Minibinder design against an Acinetobacter peptidase

The site on this Acinetobacter peptidase mixes oily and aromatic side chains with histidines, serines and charged groups. A binder has to cover the nonpolar parts while leaving the polar ones either a partner or access to water. The starting point was an 80-residue helical minibinder. All structures and outcomes here were computed, so however plausible an effect on binding looks, it has not been measured.

Target sequence: MKLGLHLYSDELRFEVHLTDSALHLIHLHRQFADAQKAEACGIIIGEIRSKSLRVIDISSPADDDERTIYSFHRKSTKHQSYLNKVHEISNGILQYIGEWHTHPEPQPRPSNCDYQGWSQLISNGKFNELPKLLWIAGNKSYKEDWFSLLLNKKYYALRVYEGDTL

Starting binder: MKKFDFLFEEYGIQLLLGFLFAAYEDFPEEMKDLKKEVEEIIKKLDNGEKISEEELEKIKKKAKKYKPVLKKYFKKLLNQ

Computed backbone of the complex, before any changes:
Amino acid sequence: MKLGLHLYSDELRFEVHLTDSALHLIHLHRQFADAQKAEACGIIIGEIRSKSLRVIDISSPADDDERTIYSFHRKSTKHQSYLNKVHEISNGILQYIGEWHTHPEPQPRPSNCDYQGWSQLISNGKFNELPKLLWIAGNKSYKEDWFSLLLNKKYYALRVYEGDTL
Amino acid sequence: MKKFDFLFEEYGIQLLLGFLFAAYEDFPEEMKDLKKEVEEIIKKLDNGEKISEEELEKIKKKAKKYKPVLKKYFKKLLNQ
Repeated sequence: MKLGLHLYSDELRFEVHLTDSALHLIHLHRQFADAQKAEACGIIIGEIRSKSLRVIDISSPADDDERTIYSFHRKSTKHQSYLNKVHEISNGILQYIGEWHTHPEPQPRPSNCDYQGWSQLISNGKFNELPKLLWIAGNKSYKEDWFSLLLNKKYYALRVYEGDTL
Repeated sequence: MKKFDFLFEEYGIQLLLGFLFAAYEDFPEEMKDLKKEVEEIIKKLDNGEKISEEELEKIKKKAKKYKPVLKKYFKKLLNQ
């Protein structure tokens, strides 16, 4: 039985559960070495609980997004429209919980432009009390991806822990 | 009410794939061919393999064939 992937922030005492479906959806967008090197980005959608996030879905890249290694701003309104529809279909359960994008290397690390883009999201002030998940997907698997929680301009490390402890 | 029709439109494909990945084990015998194709994709994903656009289009086409039945499963899945 597959239980997804569980991440934990010791500092925030906060869990992130990546469902198997979410892991599969992200894998579809990875910049594998023998593929076109177009960067992909979108939002992360899922459930919010008292001390956890559960990742269910992601938005896909839109044809009118600007393709850069450093996505400060997704230009397409299609990500918001998608979120609105998913929120409606789920009777309000599925919500915006973070940001994802890809890097072409196997063990990604955020660039300065990545940090600048995420800082601008904080400037909007909408979600100051709730952590947001940041997920950079490399060109191999989730085992080598970069994850962080973002809360009030501060980045909190996430570690993998044993799924069978829950 | 046509909220589930969105899943079969271009911008809903991501959610459709997610539901297929979540629900395929429970598909009835009449959707055996779709179940089999989803299982093949899941095997590749579990092995860390790339999925081609052709493979995704094949799944999307097959899913559209079973649209009325799939809508029932998606509604059930969301209500649980």

In the starting model, the binder's Lys3, Phe6, Leu15 and Leu78 lay along the target helix bearing Tyr82, Lys85 and Ile89. Its Phe21, Ile42, Leu45 and Ile51 covered another target helix, around His24, Leu25, His27 and Leu28. A script chose the swaps, all in the binder, and each variant was built from and compared with the best design so far.

Variant 1. F4S+G48L was predicted to improve binding greatly. The binder's loop residue Gly48 had only grazed the target's His27 and Phe32. Leu48 made a backbone hydrogen bond to His27 and reached a further target patch at Ser141, Tyr142 and Lys143, while the binder's Phe21 gained contact with the target's Leu28. Position 4, in the first helix, had no lasting contact before or after. The added nonpolar side chain at 48 is the likelier cause, though the swaps were not tested apart. Both were carried forward.

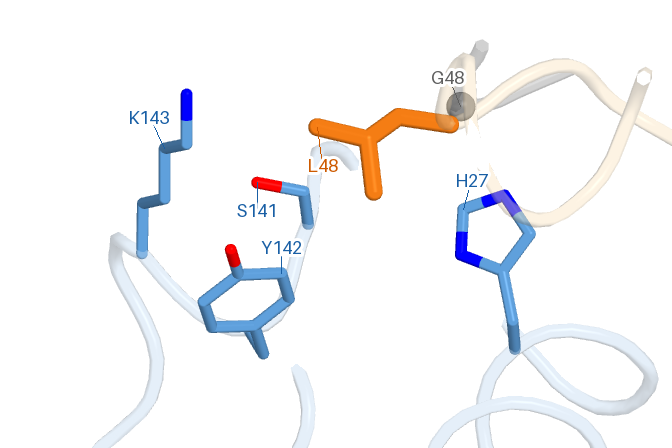
G48L beside target His27, Ser141, Tyr142 and Lys143, with the old side chain gray, the new one orange and the target's residues blue, as in all the close-ups. Throughout, dashed lines are the polar contacts of just the one model drawn; the discussion ignores those that don't recur across predictions.

Variant 2. With L45Y, the modelled interaction got much weaker. Leu45, in the binder's third helix, had rested against the target's His24 and His27. The tyrosine variant could not be placed reliably, so its contacts are unknown. A long, rigid ring may not fit where the compact leucine did, and Leu45 was retained.

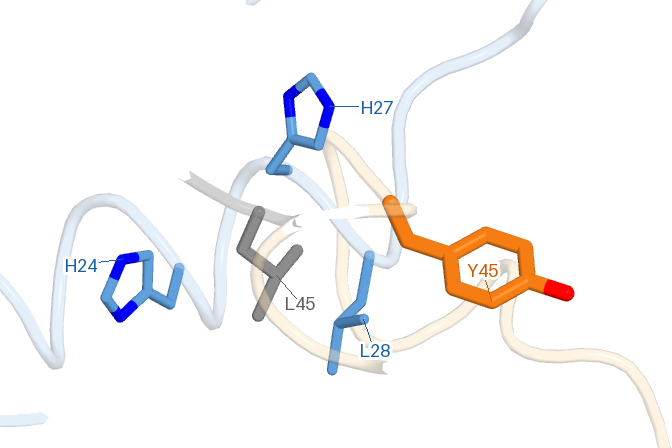
L45Y near target His24, His27 and Leu28, with the variant superimposed on the earlier design's pose.

Variant 3. Y11T+G18V outperformed the best design so far in silico. Both positions lie in the binder's second helix. Tyr11 had leaned on the target's Lys78, whereas Thr11 merely brushed Tyr82. Gly18 had hardly reached the target's Ser21 and Leu25, and Val18 now sat against Asp57 on a target strand. Filling the space beside the glycine plausibly outweighed the lost tyrosine contact, but the credit cannot be divided. Both swaps were kept.

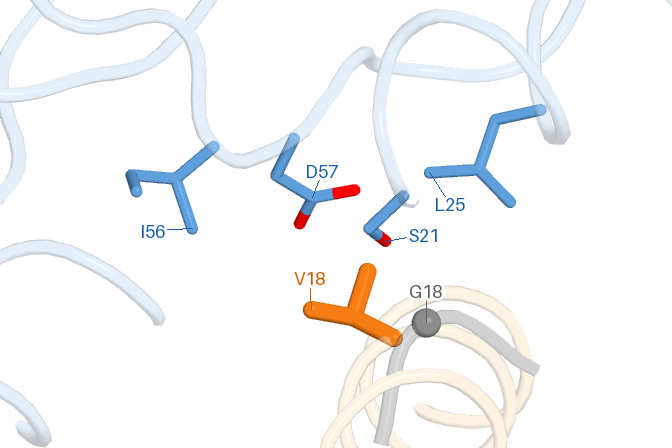
G18V with target Ser21, Leu25, Ile56 and Asp57.

Variant 4. L7W+L15F was expected to be a far weaker binder. Position 7, in the first helix, stayed clear of the target with either side chain. Leu15 had packed against the target's Tyr82 and hydrogen-bonded to it through the backbone. Phe15 touched Tyr82 and Val86 but lacked that bond, and the binder's Lys3 let go of the target's Ile89 and Asn91. The extra bulk may have disturbed how the binder's helices sat, despite new contacts from its Thr11 and Leu78. Neither swap was kept.

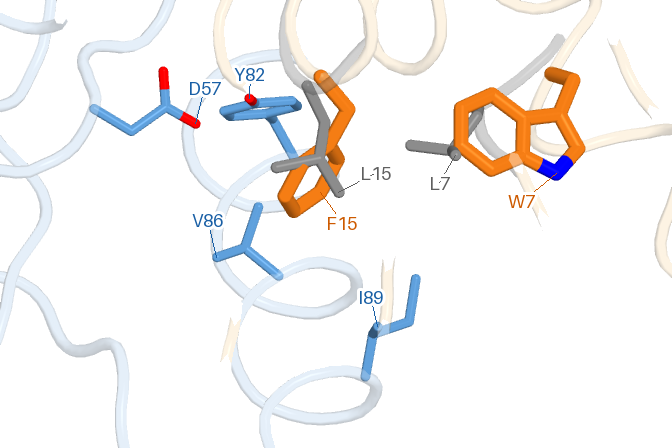
L15F and L7W with target Asp57, Tyr82, Val86 and Ile89.

Variant 5. F21W underperformed in silico by a wide margin. Phe21, in the binder's second helix, had covered the target's His24, Leu25 and Leu28, a surface well suited to a flat, nonpolar ring. Trp21 only skimmed the target's Asp20. The binder shifted, and its Lys3 and Phe6 came off the target's Ile89. The larger indole probably could not occupy the same space, so phenylalanine stayed.

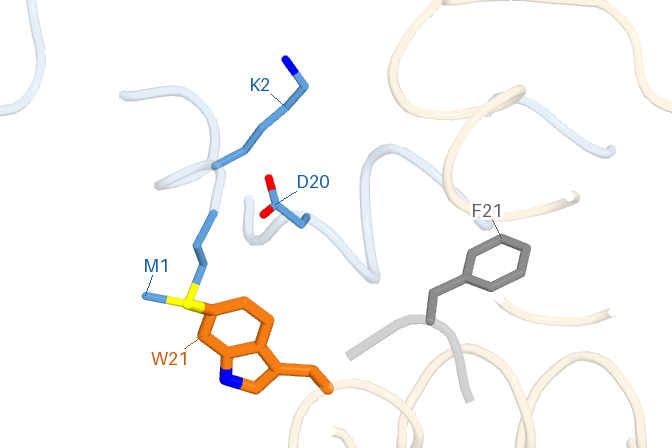
F21W with target Met1, Lys2 and Asp20, the old binder being overlaid on the new pose.

Variant 6. The modelled interaction got stronger with V18Y. Where the binder's Val18 had packed only against the target's Asp57, Tyr18 also reached Ser21, Leu25 and Ile56, bridging a helix and a strand. The binder's Leu15 gained contact with the target's Val86, although Gln14 lost a hydrogen bond to the target's Ser60. The broad ring appears to fill a space that valine left partly empty. This became the best design so far.

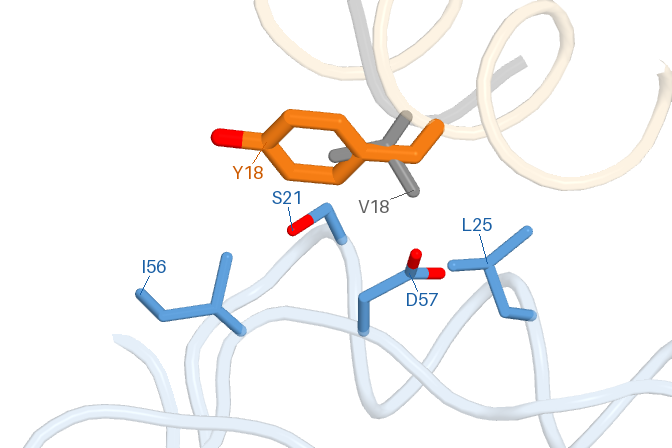
V18Y with target Ser21, Leu25, Ile56 and Asp57.

Variant 7. Y18V+F21V was predicted to impair binding severely. The binder's Val18 still touched the target's Ser21, Ile56 and Asp57 but fell short of Leu25. Val21 reached only Ser21, giving up His24, Leu25 and Leu28. The binder's Gln14 and Leu15 also stopped packing against the target's Tyr82. Valine at 18 had already trailed tyrosine, and shrinking the neighbouring ring probably added to the loss. Both aromatics were retained.

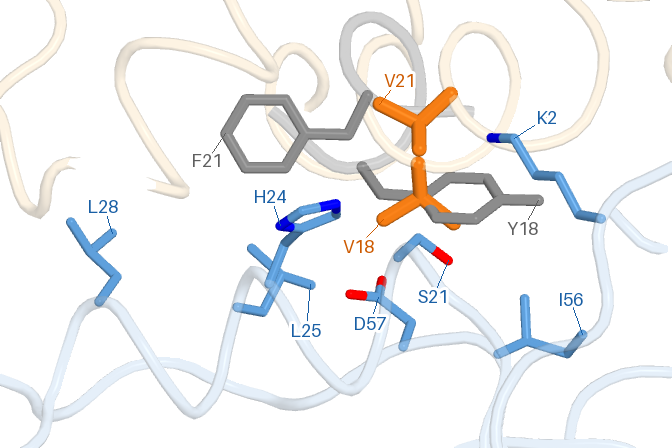
Y18V and F21V with target Lys2, Ser21, His24, Leu25, Leu28, Ile56 and Asp57.

Variant 8. K3Y+E49Q fell far behind the best design so far in silico. The binder's Lys3 had lain against the target's Ile89 and hydrogen-bonded to Asn91. Tyr3 kept Ile89 but bonded to Glu88 instead. In the binder's loop, Gln49 preserved the backbone bond that Glu49 had made to the target's His27. Further away, the binder's Gln14 and Tyr18 lost the target's Asp57, and Leu15 lost Val86. The contacts at the swapped positions do not explain so large a drop, and the pair was discarded.

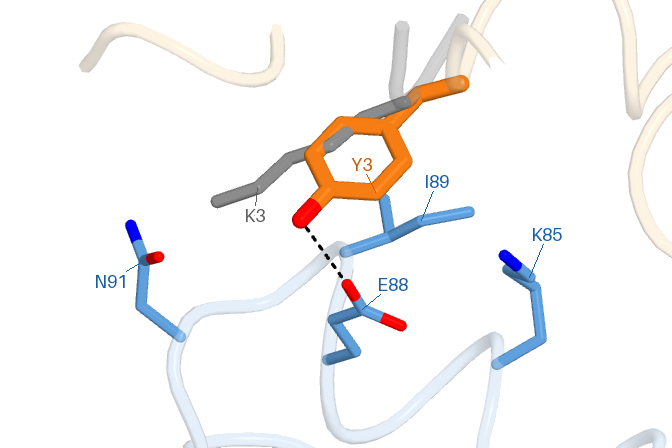
K3Y with target Lys85, Glu88, Ile89 and Asn91.

Variant 9. For I42E+E49D, the prediction was a much weaker binder. Ile42, in the third helix, had packed against the target's His24, and Glu49 had bonded to His27 through the backbone. No dependable pose emerged for the variant. Putting a carboxylate in place of a nonpolar contact could be costly, though the shorter acid at 49 may also have mattered. Neither swap was adopted.

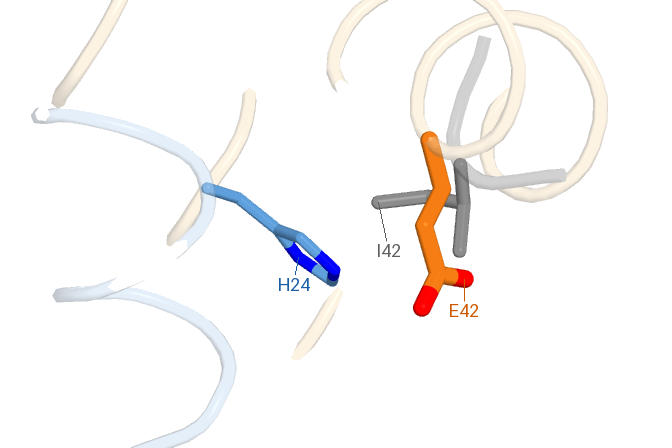
I42E beside target His24, with the variant placed on the earlier design's pose.

Variant 10. L15M+F74L underperformed in silico. The binder's Met15 reproduced leucine's backbone bond to the target's Tyr82 and its packing on Tyr82 and Val86. In the fourth helix, Leu74 no longer reached the target's Ile89 as Phe74 had, and the binder's Phe6 lost Ile89 too. Thinner cover over that isoleucine is the more visible explanation, but a cost from the flexible methionine cannot be excluded. The pair was dropped.

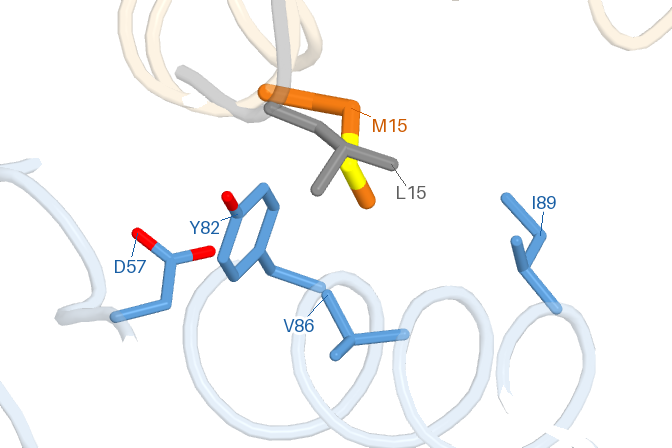
L15M with target Asp57, Tyr82, Val86 and Ile89.

Variant 11. Y18H+I42T made the modelled interaction far weaker. The binder's His18 kept the tyrosine's packing partners and added hydrogen bonds to the target's Ser21, Asp57 and Ile56 backbone. Thr42, smaller and more polar than isoleucine, scarcely met the target's His24. The pose shifted, separating the binder's Lys3 from the target's Ile89 and Asn91, and Phe6 from Tyr82. Either swap could be responsible, and the new bonds did not compensate. Tyr18 and Ile42 stayed.

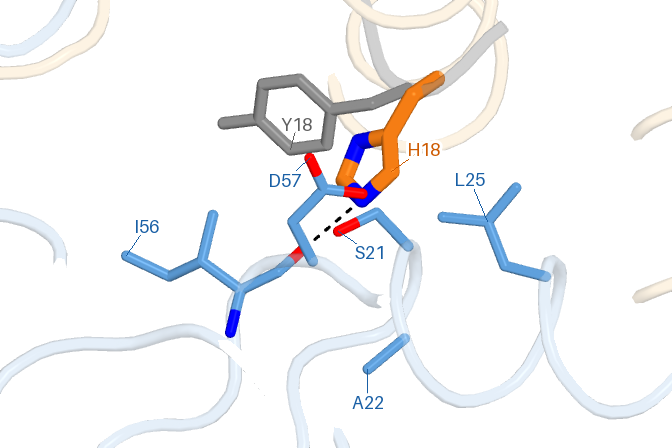
Y18H with target Ser21, Ala22, Leu25, Ile56 and Asp57.

Variant 12. A large loss of binding was predicted for L15D+K50E. The binder's Asp15 made no stable contact, where leucine had engaged the target's Tyr82 and Val86. Lys50 had rested on the target's Phe32, but Glu50 ended up faintly touching Ile89 because the binder took a different pose altogether. Aspartate is a poor match for a nonpolar patch, and glutamate may have been repelled by the target's Asp34. Both swaps were set aside.

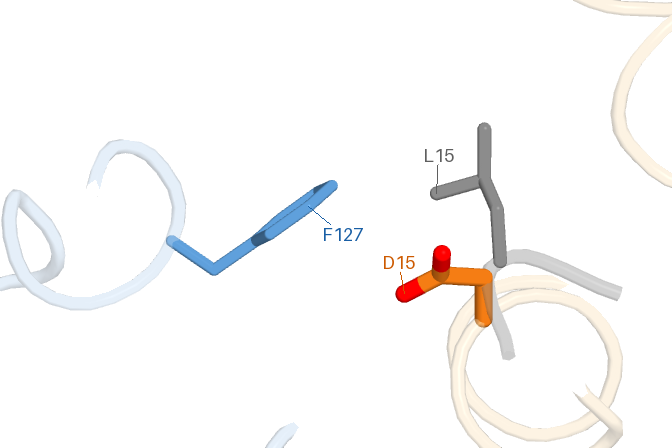
L15D with target Phe127, the old binder being superimposed on the new pose.

Variant 13. Q14N+Y18V was expected to be a weaker binder. Gln14, in the second helix, had hydrogen-bonded to the target's Asp57 and packed against Ile58 and Tyr82. The shorter Asn14 bonded to the target's Ser60 and Ile58 backbone and touched Leu25. Val18 gave up the target's Leu25 and Ile56, and the binder's Leu15 moved from Tyr82 and Val86 to Ile89. Undoing V18Y could account for the decline alone, leaving asparagine's effect uncertain. The variant was not kept.

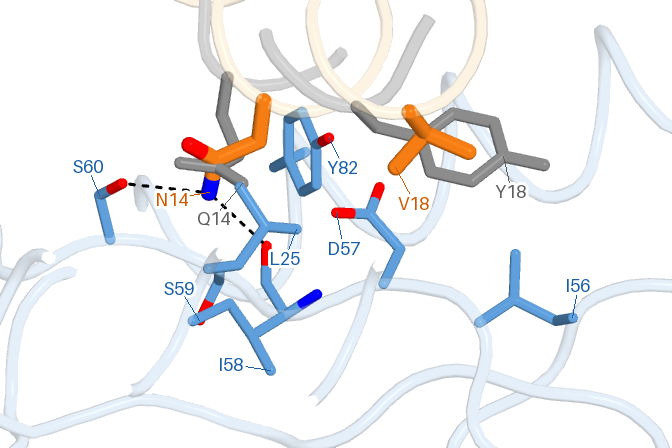
Q14N and Y18V with target Leu25, Ile56, Asp57, Ile58, Ser59, Ser60 and Tyr82.

Variant 14. Q14E+E25K performed much worse in silico. The binder's Glu14 held none of glutamine's contacts, while position 25, in the same helix, had no steady partner either way. The pose shifted, and the binder's Lys3 and Phe6 lost contacts around the target's Tyr82 helix. Unlike an amide, a carboxylate cannot donate a hydrogen bond to the target's Asp57 and would tend to repel it, which makes Q14E the likelier cause. Neither swap was carried forward.

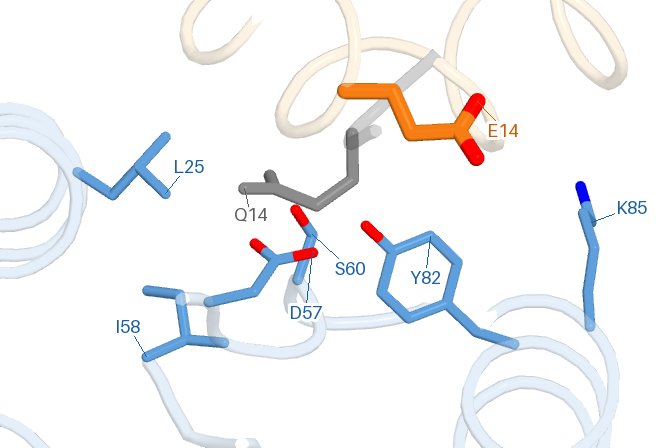
Q14E with target Leu25, Asp57, Ile58, Ser60, Tyr82 and Lys85.

Variant 15. Under L17N+K50R, the modelled interaction weakened sharply. Leu17, in the second helix, had lightly touched the target's Leu25 and Leu28, whereas Asn17 packed on Leu25 and hydrogen-bonded to Ser21. Arg50 kept lysine's contact with the target's Phe32 and added a salt bridge to Asp34. The binder nevertheless shifted, its Lys3 leaving the target's Ile89 and Asn91 and its Phe6 leaving Tyr82. The local gains do not explain the result, although leucine may have helped support the binder's own fold. The swaps were not adopted.

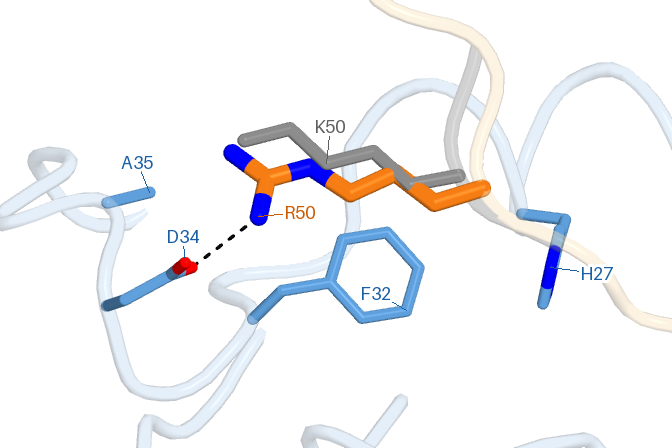
K50R with target His27, Phe32, Asp34 and Ala35.

The best design overall was variant 6, which differed from the start by F4S+Y11T+G18Y+G48L. It had a confidently modelled interface and was expected to be a much stronger binder than the starting design.

Final binder: MKKSDFLFEETGIQLLLYFLFAAYEDFPEEMKDLKKEVEEIIKKLDNLEKISEEELEKIKKKAKKYKPVLKKYFKKLLNQ

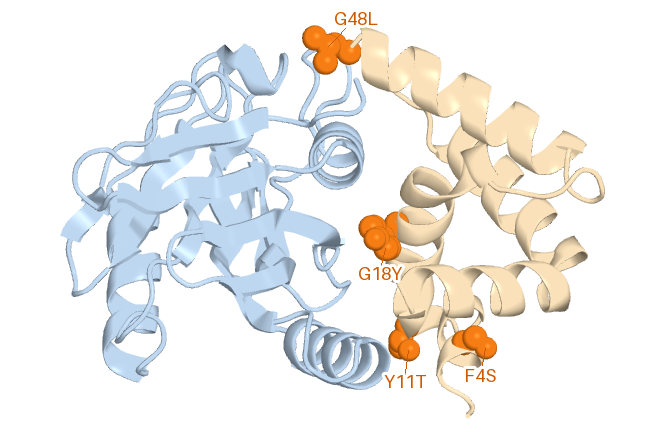
The whole final complex, with the target pale blue, the binder pale orange and the side chains that differ from the start as orange spheres.

The predictions favor a binder that covers both target helices and the strand beside them with well-fitted, mostly nonpolar side chains. At binder position 18 they favor tyrosine, spanning the target's Ser21, Leu25, Ile56 and Asp57. Phenylalanine at 21 and leucine at 45 suit the target surface from His24 to Leu28, where larger rings fared badly. Leucine at 48, reaching the target's Tyr142, and isoleucine at 42, against His24, also appear useful, though neither was tested alone.

On the other side, the models favor leucine at binder position 15 against the target's Tyr82 and Val86, and a neutral amide at 14 beside Asp57. The binder's Lys3, Phe6, Phe74 and Leu78 are best kept around the target's Ile89. The paired swaps argue against acids at binder positions 14, 15 and 42. They also caution against trusting a new hydrogen bond or salt bridge, since several variants gained one, lost packing elsewhere and were predicted to bind more weakly.